The target was a YhcH/YjgK/YiaL family protein from Desulfovibrionaceae: MIIDILKNASDYVALNPHFAKAFAFLNREDLADLEVGRHDVDGQNVYAVVAKGHGRKAEEALIETHDHYIDIQFVLRGTDSIGWKARHDLGPTIQASDPRSDVDFYEDPPTHWTDITPGMLGIYFPEDGHMPMISEGELHKVIVKVAMK

The starting binder was a nanobody, numbered sequentially along its chain: ELQLVESGGGLVQAGGSLTVSCAASGRIFRYLPLGWSRQAPGKERELVAGITSSGRTNYADSVKGRFTISRDNAKNTLYLQMNSLKPEDTAMYYCAADLFYGLDLLNLSLYDYWGQGTQVTVSG

Predicted structure:
């Protein structure tokens, strides 16, 4: 798990061959004007989801993990309180993976919490169980999905 | 694994009512936002109604006041009650599940699980 500001994102480009394109997408001048929904960035290597809406309560949420993609969680407006627990310490998943969806869900409560505020990002690798979108208010955020290979 | 199976479609006269259902498998159902989409012949698929796990709803303007979405987490079932049906409501109706937290219940691109659909035909 990495928690930083977008202005420092270049420090992490060596960790994955696709991070440079992911961070370039987040640095677009028109990022805040992009339509809600999926955006193709680099085929199956990088895609993004632009999201606007009301956050959820922690009791309505589950911890998730991904096997094939890294999540870059970037906030444009509002505060996203993202729960975290090490994947190593998670109990059994409550749903078998669907190869098309690349997600597993867990009923384990988070052990740690981080507030991601405007201009901040969180990077969540396959070893990071995370519970995003916890907020009492409206969120405008971008989720960039980056292939592990 | 989450599986979604729609039922209850059929032929109905204009001004009539119909309820379509979506049976789901798996314990994950109760945590997921859900929606109903439709596709008329020669038209693009559109979301008509969505509902969060906590019961917050949204409706497309074309169905507001006529359609009611609901869910029964104990039965793993999603419902769409359709009243005051019009010929333009004729479509294949699809149940869907959202993996992106219910942030926009009427946005097709945020739904990743889909059923096979049930046909609703409104004559008159």
């Amino acid at each position: 798990m990495i928690i930083d500001i977008l202005k420092n994102a270049s420090d992490y480009v060596a960790l994955n061959p696709h991070f440079a394109k992911a961070f370039a997408f987040l640095n677009r001048e028109d990022l805040a004007d992009l339509e809600v929904g999926r955006h193709d960035v680099d085929g199956q290597n990088v895609y993004a989801v632009v999201a606007k809406g009301h956050g959820r309560k922690a009791e309505e949420a589950l911890i998730e993990t991904h096997d094939h993609y890294i999540d870059i969680q970037f906030v444009l407006r509002g505060t996203d309180s993202i729960g975290w627990k090490a994947r190593h310490d998670l109990g059994p998943t409550i749903q078998a993976s669907d190869p098309r969806s690349d997600v597993d869900f867990y009923e384990d409560p988070p052990t740690h919490w981080t507030d991601i505020t405007p201009g901040m990002l969180g990077i969540y690798f396959p070893e990071d169980g995370h519970m995003p979108m916890i907020s009492e208010g409206e969120l405008h955020k971008v989720i960039v999905k980056v292939a592990m290979k | 694994e989450l599986q979604l199976v729609e039922s209850g479609g059929g032929l109905v006269q204009a001004g009539g009512s119909l309820t379509v259902s979506c049976a789901a498998s798996g314990r994950i159902f109760r945590y997921l936002p859900l929606g109903w989409s439709r596709q008329a012949p020669g038209k693009e698929r559109e979301l008509v109604a969505g509902i969060t796990s906590s019961g917050r709803t949204n409706y497309a303007d074309s169905v507001k006041g006529r359609f009611t979405i609901s869910r029964d987490n104990a039965k793993n079932t999603l419902y769409l009650q359709m009243n005051s049906l019009k010929p333009e409501d004729t479509a294949m109706y699809y149940c869907a599940a959202d993996l992106f937290y219910g942030l926009d219940l009427l946005n097709l691109s945020l739904y990743d699980y889909w059923g096979q659909g049930t046909q609703v035909t409104v004559s008159g």

Nothing was measured; all structures and effects on binding were computed.

With binder phenylalanine 100 changed to methionine and leucine 103 to isoleucine, both in CDR3, predicted affinity rose. Met100 kept the contact with target Val49 but left Arg38. Ile103 stayed against target Ala51 while losing Lys52, Gly53 and Met133. These reduced contacts did not explain the gain, and neither mutation could be credited alone. This variant became the parent.

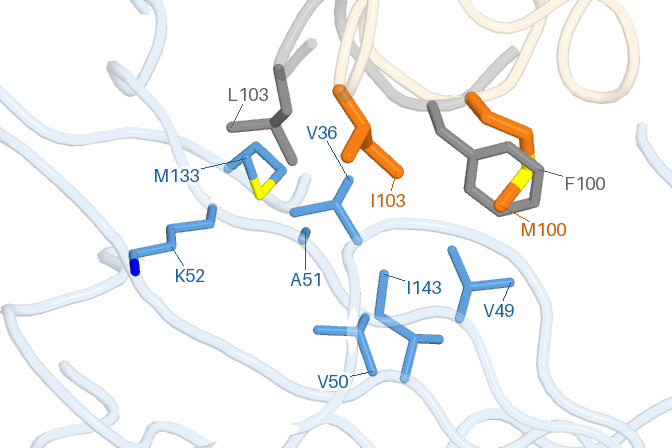
Phenylalanine 100 to methionine and leucine 103 to isoleucine (old side chains gray, new orange), with target residues including Val49, Ala51 and Met133 in blue. Each close-up shows one of several predicted models, with close polar atoms joined by dashes; only those that persist from model to model count as bonds in the text.

Upon mutation of leucine 99 to phenylalanine in CDR3, the complex was predicted to form about as readily. The ring retained target Phe105 and reached Val103, but binder Ser54 lost its hydrogen bond and packing with target Glu60. Gain and loss may have cancelled, and the parent was kept.

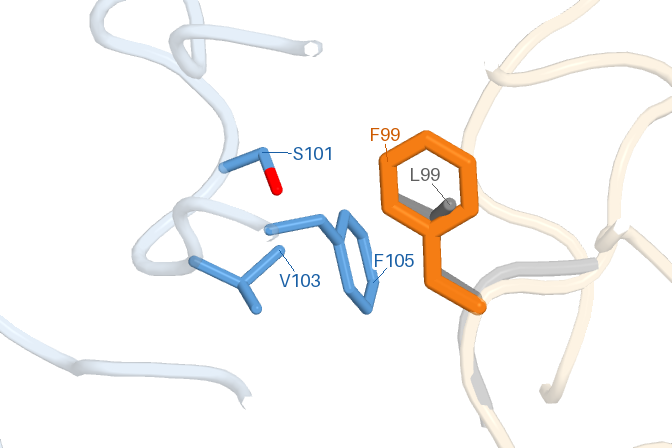
Leucine 99 to phenylalanine, with target Ser101, Val103 and Phe105.

The affinity of the tyrosine 31 to phenylalanine variant was estimated to be close to that of the parent, which was retained. This CDR1 ring still lay against target Leu62 and Ile94. Removing the hydroxyl cost a hydrogen bond to target Glu107, which apparently contributed little.

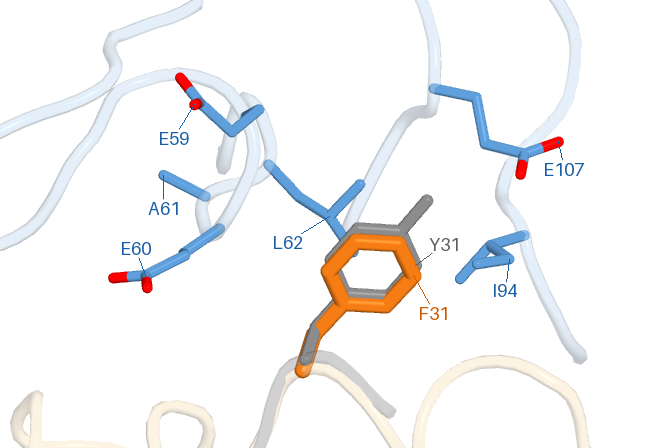
Tyrosine 31 to phenylalanine, with target Leu62, Ile94 and Glu107.

Versus the parent, the variant combining isoleucine 28 to tyrosine with isoleucine 103 to leucine was predicted to be the weaker binder. In CDR1, Tyr28 met target Ile94, Gln95 and Phe105, as isoleucine had. Leu103 extended beyond target Ala51 to Lys52, Gly53, His54 and Met133. The broader contact left the decline unexplained.

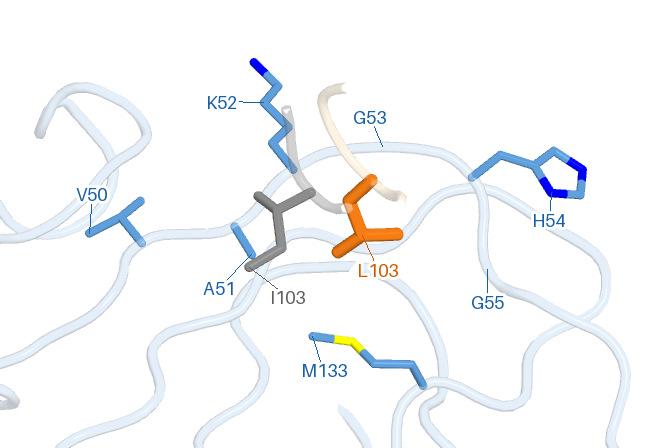
Isoleucine 103 to leucine, with target Val50 through Gly55 and Met133.

With isoleucine 28 changed to glutamate and isoleucine 103 to phenylalanine, modelled affinity fell. Glu28 kept target Gln95 but lost Ile94 and Phe105, while Phe103 added target Lys52, Gly53 and Met133. A carboxylate probably suited the nonpolar surface near position 28 poorly, although the mutations were not tested separately.

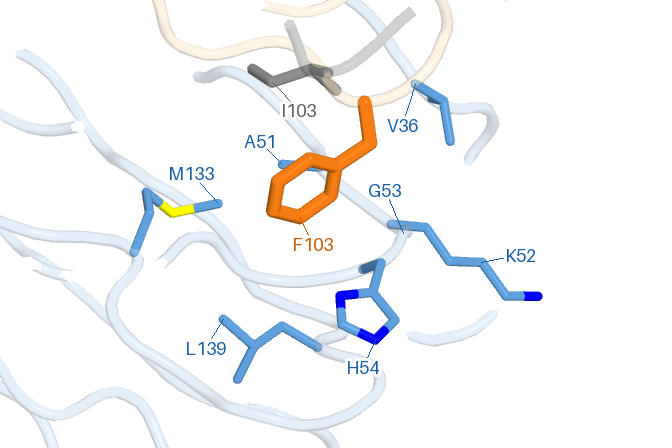
Isoleucine 103 to phenylalanine, with target Ala51 through His54 and Met133.

Upon mutation of tyrosine 31 to arginine and, in CDR2, arginine 56 to threonine, the complex was expected to form less readily. Arg31 kept target Leu62 and hydrogen-bonded to the Ala61 backbone, but gave up Ile94 and Glu107. The shorter Thr56 no longer reached target His54. Either loss of packing could have been responsible.

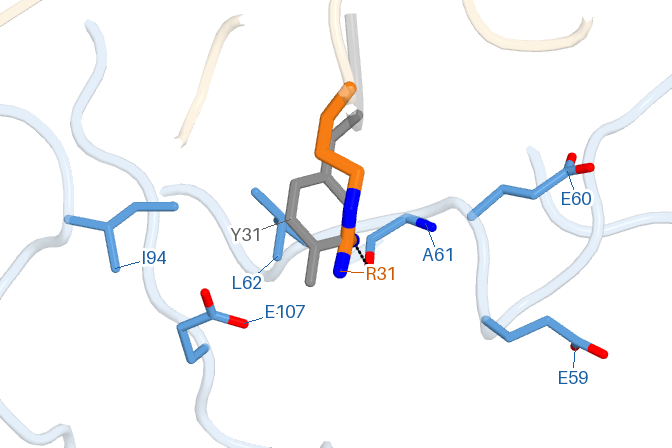
Tyrosine 31 to arginine, with target Ala61, Leu62, Ile94 and Glu107.

For the variant pairing tyrosine 31 to phenylalanine with serine 54 to arginine, estimated affinity was lower than the parent's. Phe31 again lacked the bond to target Glu107, a loss tolerated on its own, which pointed to the CDR2 mutation. Despite its complementary charge, Arg54 merely rested against target Glu60, without serine's hydrogen bond. Binder Tyr101 also parted from target Arg56.

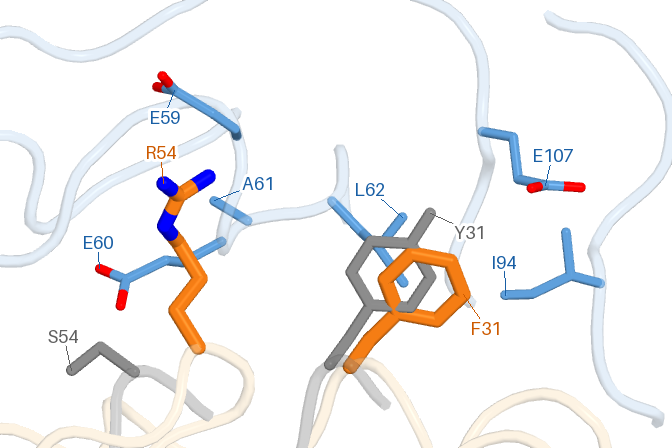
Tyrosine 31 to phenylalanine and serine 54 to arginine, with target Glu60, Leu62 and Glu107.

Against the parent, the variant with isoleucine 28 to leucine and aspartate 112 to leucine was predicted to bind about equally well. Leu28 preserved the packing against target Ile94, Gln95 and Phe105. In CDR3, Leu112 touched target Ser101, whereas aspartate had lacked a lasting partner. Neither mutation was carried forward.

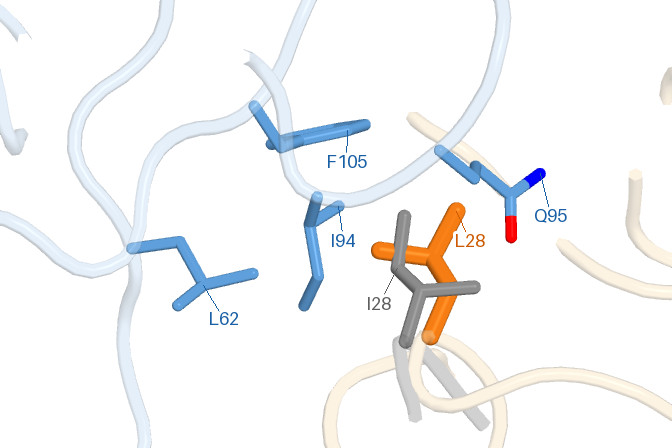
Isoleucine 28 to leucine, with target Ile94, Gln95 and Phe105.

With serine 53 changed to aspartate and arginine 56 to threonine, computed affinity fell. Ser53 had grazed target Glu60 and binder Arg56 had lain against target His54; neither replacement held a contact. Binder Ser54 also lost target Glu60, and binder Tyr31 its bond to target Glu107. A more negative CDR2 may have been repelled by this acidic surface.

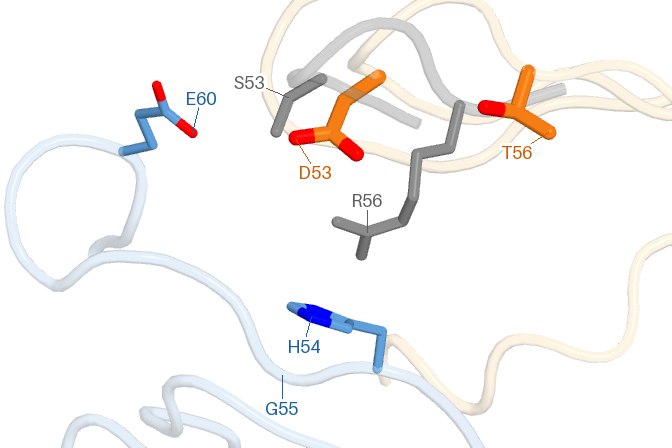
Serine 53 to aspartate and arginine 56 to threonine, with target His54, Gly55 and Glu60.

Upon mutation of aspartate 104 to serine in CDR3, the complex was predicted to form more readily. Aspartate had only brushed target Val36, whereas serine hydrogen-bonded to the backbone of target Lys52. A small neutral hydroxyl plausibly fitted there at a lower cost in shed water. Binder Leu99 and Leu110 gained target Val103 and Gly37, respectively, while binder Tyr31, Met100 and Tyr101 lost target Glu107, Val49 and Arg56. This variant became the parent.

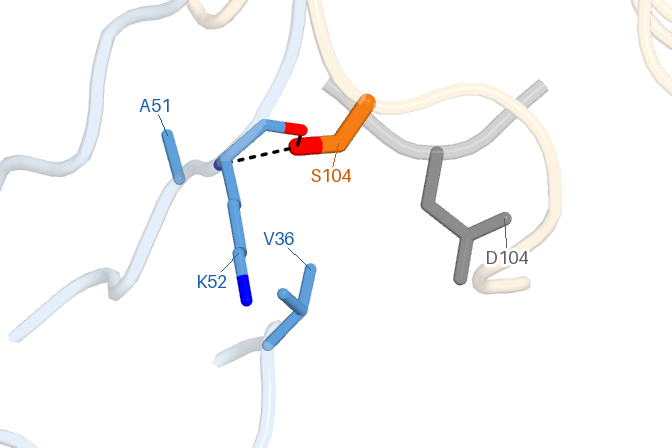
Aspartate 104 to serine, with target Val36, Ala51 and Lys52.

The variant carrying arginine 27 to isoleucine and tyrosine 31 to phenylalanine had a lower estimated affinity than the parent. Ile27, in CDR1, traded a salt bridge with target Glu107 for packing against Ile94. Phe31 kept tyrosine's contacts with target Glu60, Ala61 and Leu62 and had been neutral earlier, so the missing salt bridge was the likelier cause.

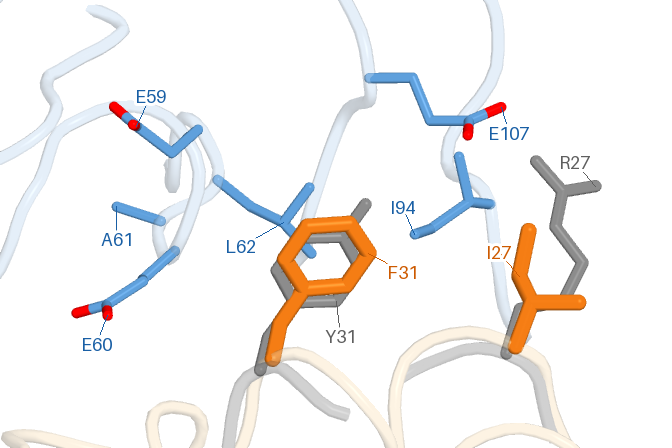
Arginine 27 to isoleucine and tyrosine 31 to phenylalanine, with target Leu62, Ile94 and Glu107.

Versus the parent, the isoleucine 28 to leucine variant was expected to be a comparable binder. Leucine kept target Gln95 and Phe105 and added Ile94, which binder Arg27 also reached. Either aliphatic isomer seemed adequate for this surface, and the parent stayed.

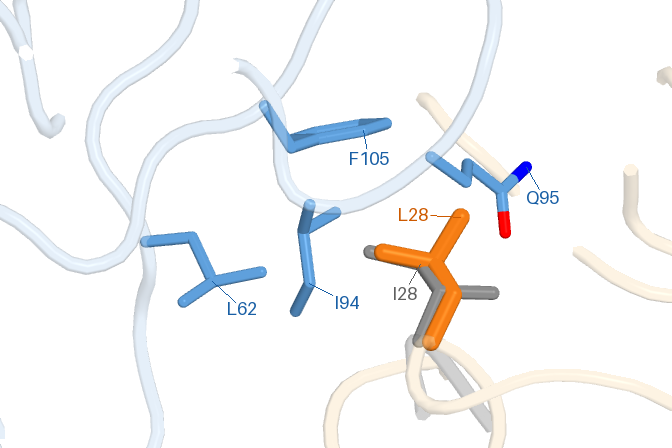
Isoleucine 28 to leucine, with target Leu62, Ile94, Gln95 and Phe105.

With threonine 52 changed to serine and serine 54 to glycine, predicted affinity rose. Before and after, position 52 had no stable partner and position 54 only skimmed target Glu60. Between them, however, binder Ser53 gained a hydrogen bond to that glutamate's backbone, and elsewhere binder Tyr113 met target Arg100. The smaller residues may have let CDR2 settle differently. Both entered the new parent.

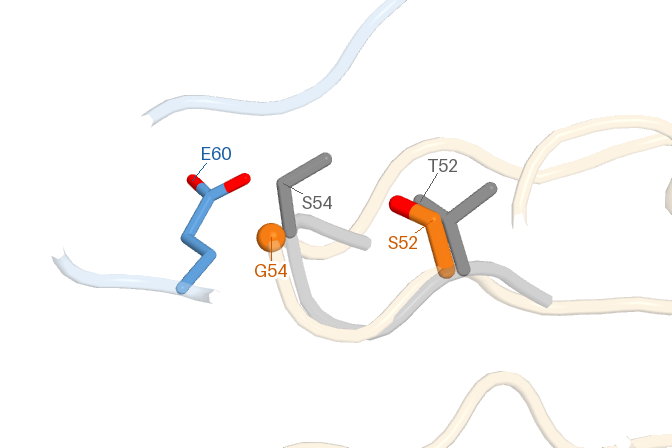
Threonine 52 to serine and serine 54 to glycine, with target Glu60.

Upon mutation of isoleucine 28 to phenylalanine and methionine 100 to proline, the modelled complex formed less readily. Phe28 added target Leu62 and Ile94 to Gln95 and Phe105. Pro100 lost methionine's contact with target Val103 and scarcely reached Glu64, while binder Tyr113 left target Arg100. Proline may have constrained CDR3 unfavorably, though the bulkier Phe28 could have shared the blame.

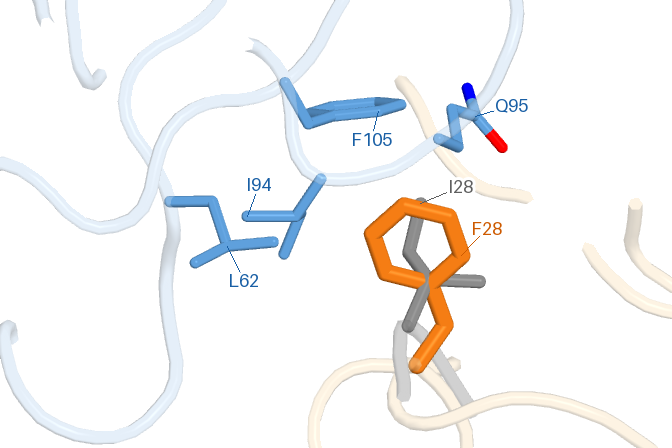
Isoleucine 28 to phenylalanine, with target Leu62, Ile94, Gln95 and Phe105.

For the variant with isoleucine 103 to glutamate and tyrosine 113 to aspartate, estimated affinity was far below the parent's. In this parent, Ile103 nestled against target Ala51 through His54, Met133 and Leu139; glutamate made only glancing contact there. Tyr113, at the end of CDR3, had hydrogen-bonded to target Asp98 and packed against it and Arg100. Asp113 formed a salt bridge with target Arg100 but brought a like charge near Asp98. Lost hydrophobic packing and repulsion probably outweighed the new ion pair.

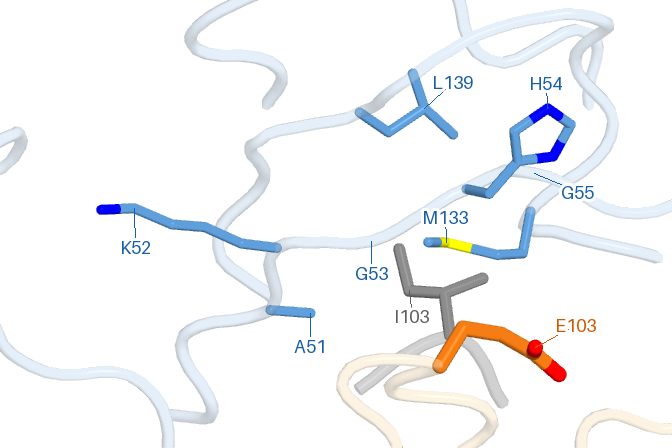
Isoleucine 103 to glutamate, with target Ala51 through Gly55, Met133 and Leu139.

The best design combined threonine 52 to serine, serine 54 to glycine, phenylalanine 100 to methionine, leucine 103 to isoleucine and aspartate 104 to serine. It had a confidently modelled interface and was predicted to bind far better than the starting nanobody: ELQLVESGGGLVQAGGSLTVSCAASGRIFRYLPLGWSRQAPGKERELVAGISSGGRTNYADSVKGRFTISRDNAKNTLYLQMNSLKPEDTAMYYCAADLMYGISLLNLSLYDYWGQGTQVTVSG

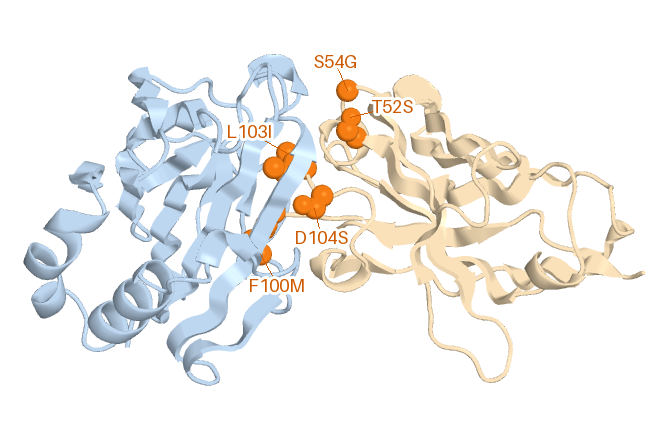
The final complex, with the target pale blue, the binder pale orange and the mutated side chains as orange spheres.

The predictions favored a CDR3 that presented nonpolar side chains to the target's strands and neighboring loops: Leu99 and Met100 at target Val103, Tyr101 and Leu110 at target Val49, and Ile103 at target Ala51, Met133 and Leu139. Neutral hydrogen bonders accompanied them, with Ser104 and Asn107 engaging the target backbone and Tyr113 engaging target Asp98. In CDR1, they favored arginine at 27 opposite target Glu107, isoleucine or leucine at 28, and an aromatic ring at 31, with or without a hydroxyl. In CDR2, they favored small residues flanking Ser53, with Arg56 retained against target His54.

The changes to avoid, all inferred from paired mutations, were acidic residues at binder positions 28, 53, 103 and 113, aromatic rings at 28, arginine at 31 or 54, proline at 100, and removal of the arginines at 27 and 56. Extra contact alone did not reliably raise predicted affinity, which appeared to benefit more from well-fitted nonpolar side chains and small polar ones that reached the target's backbone.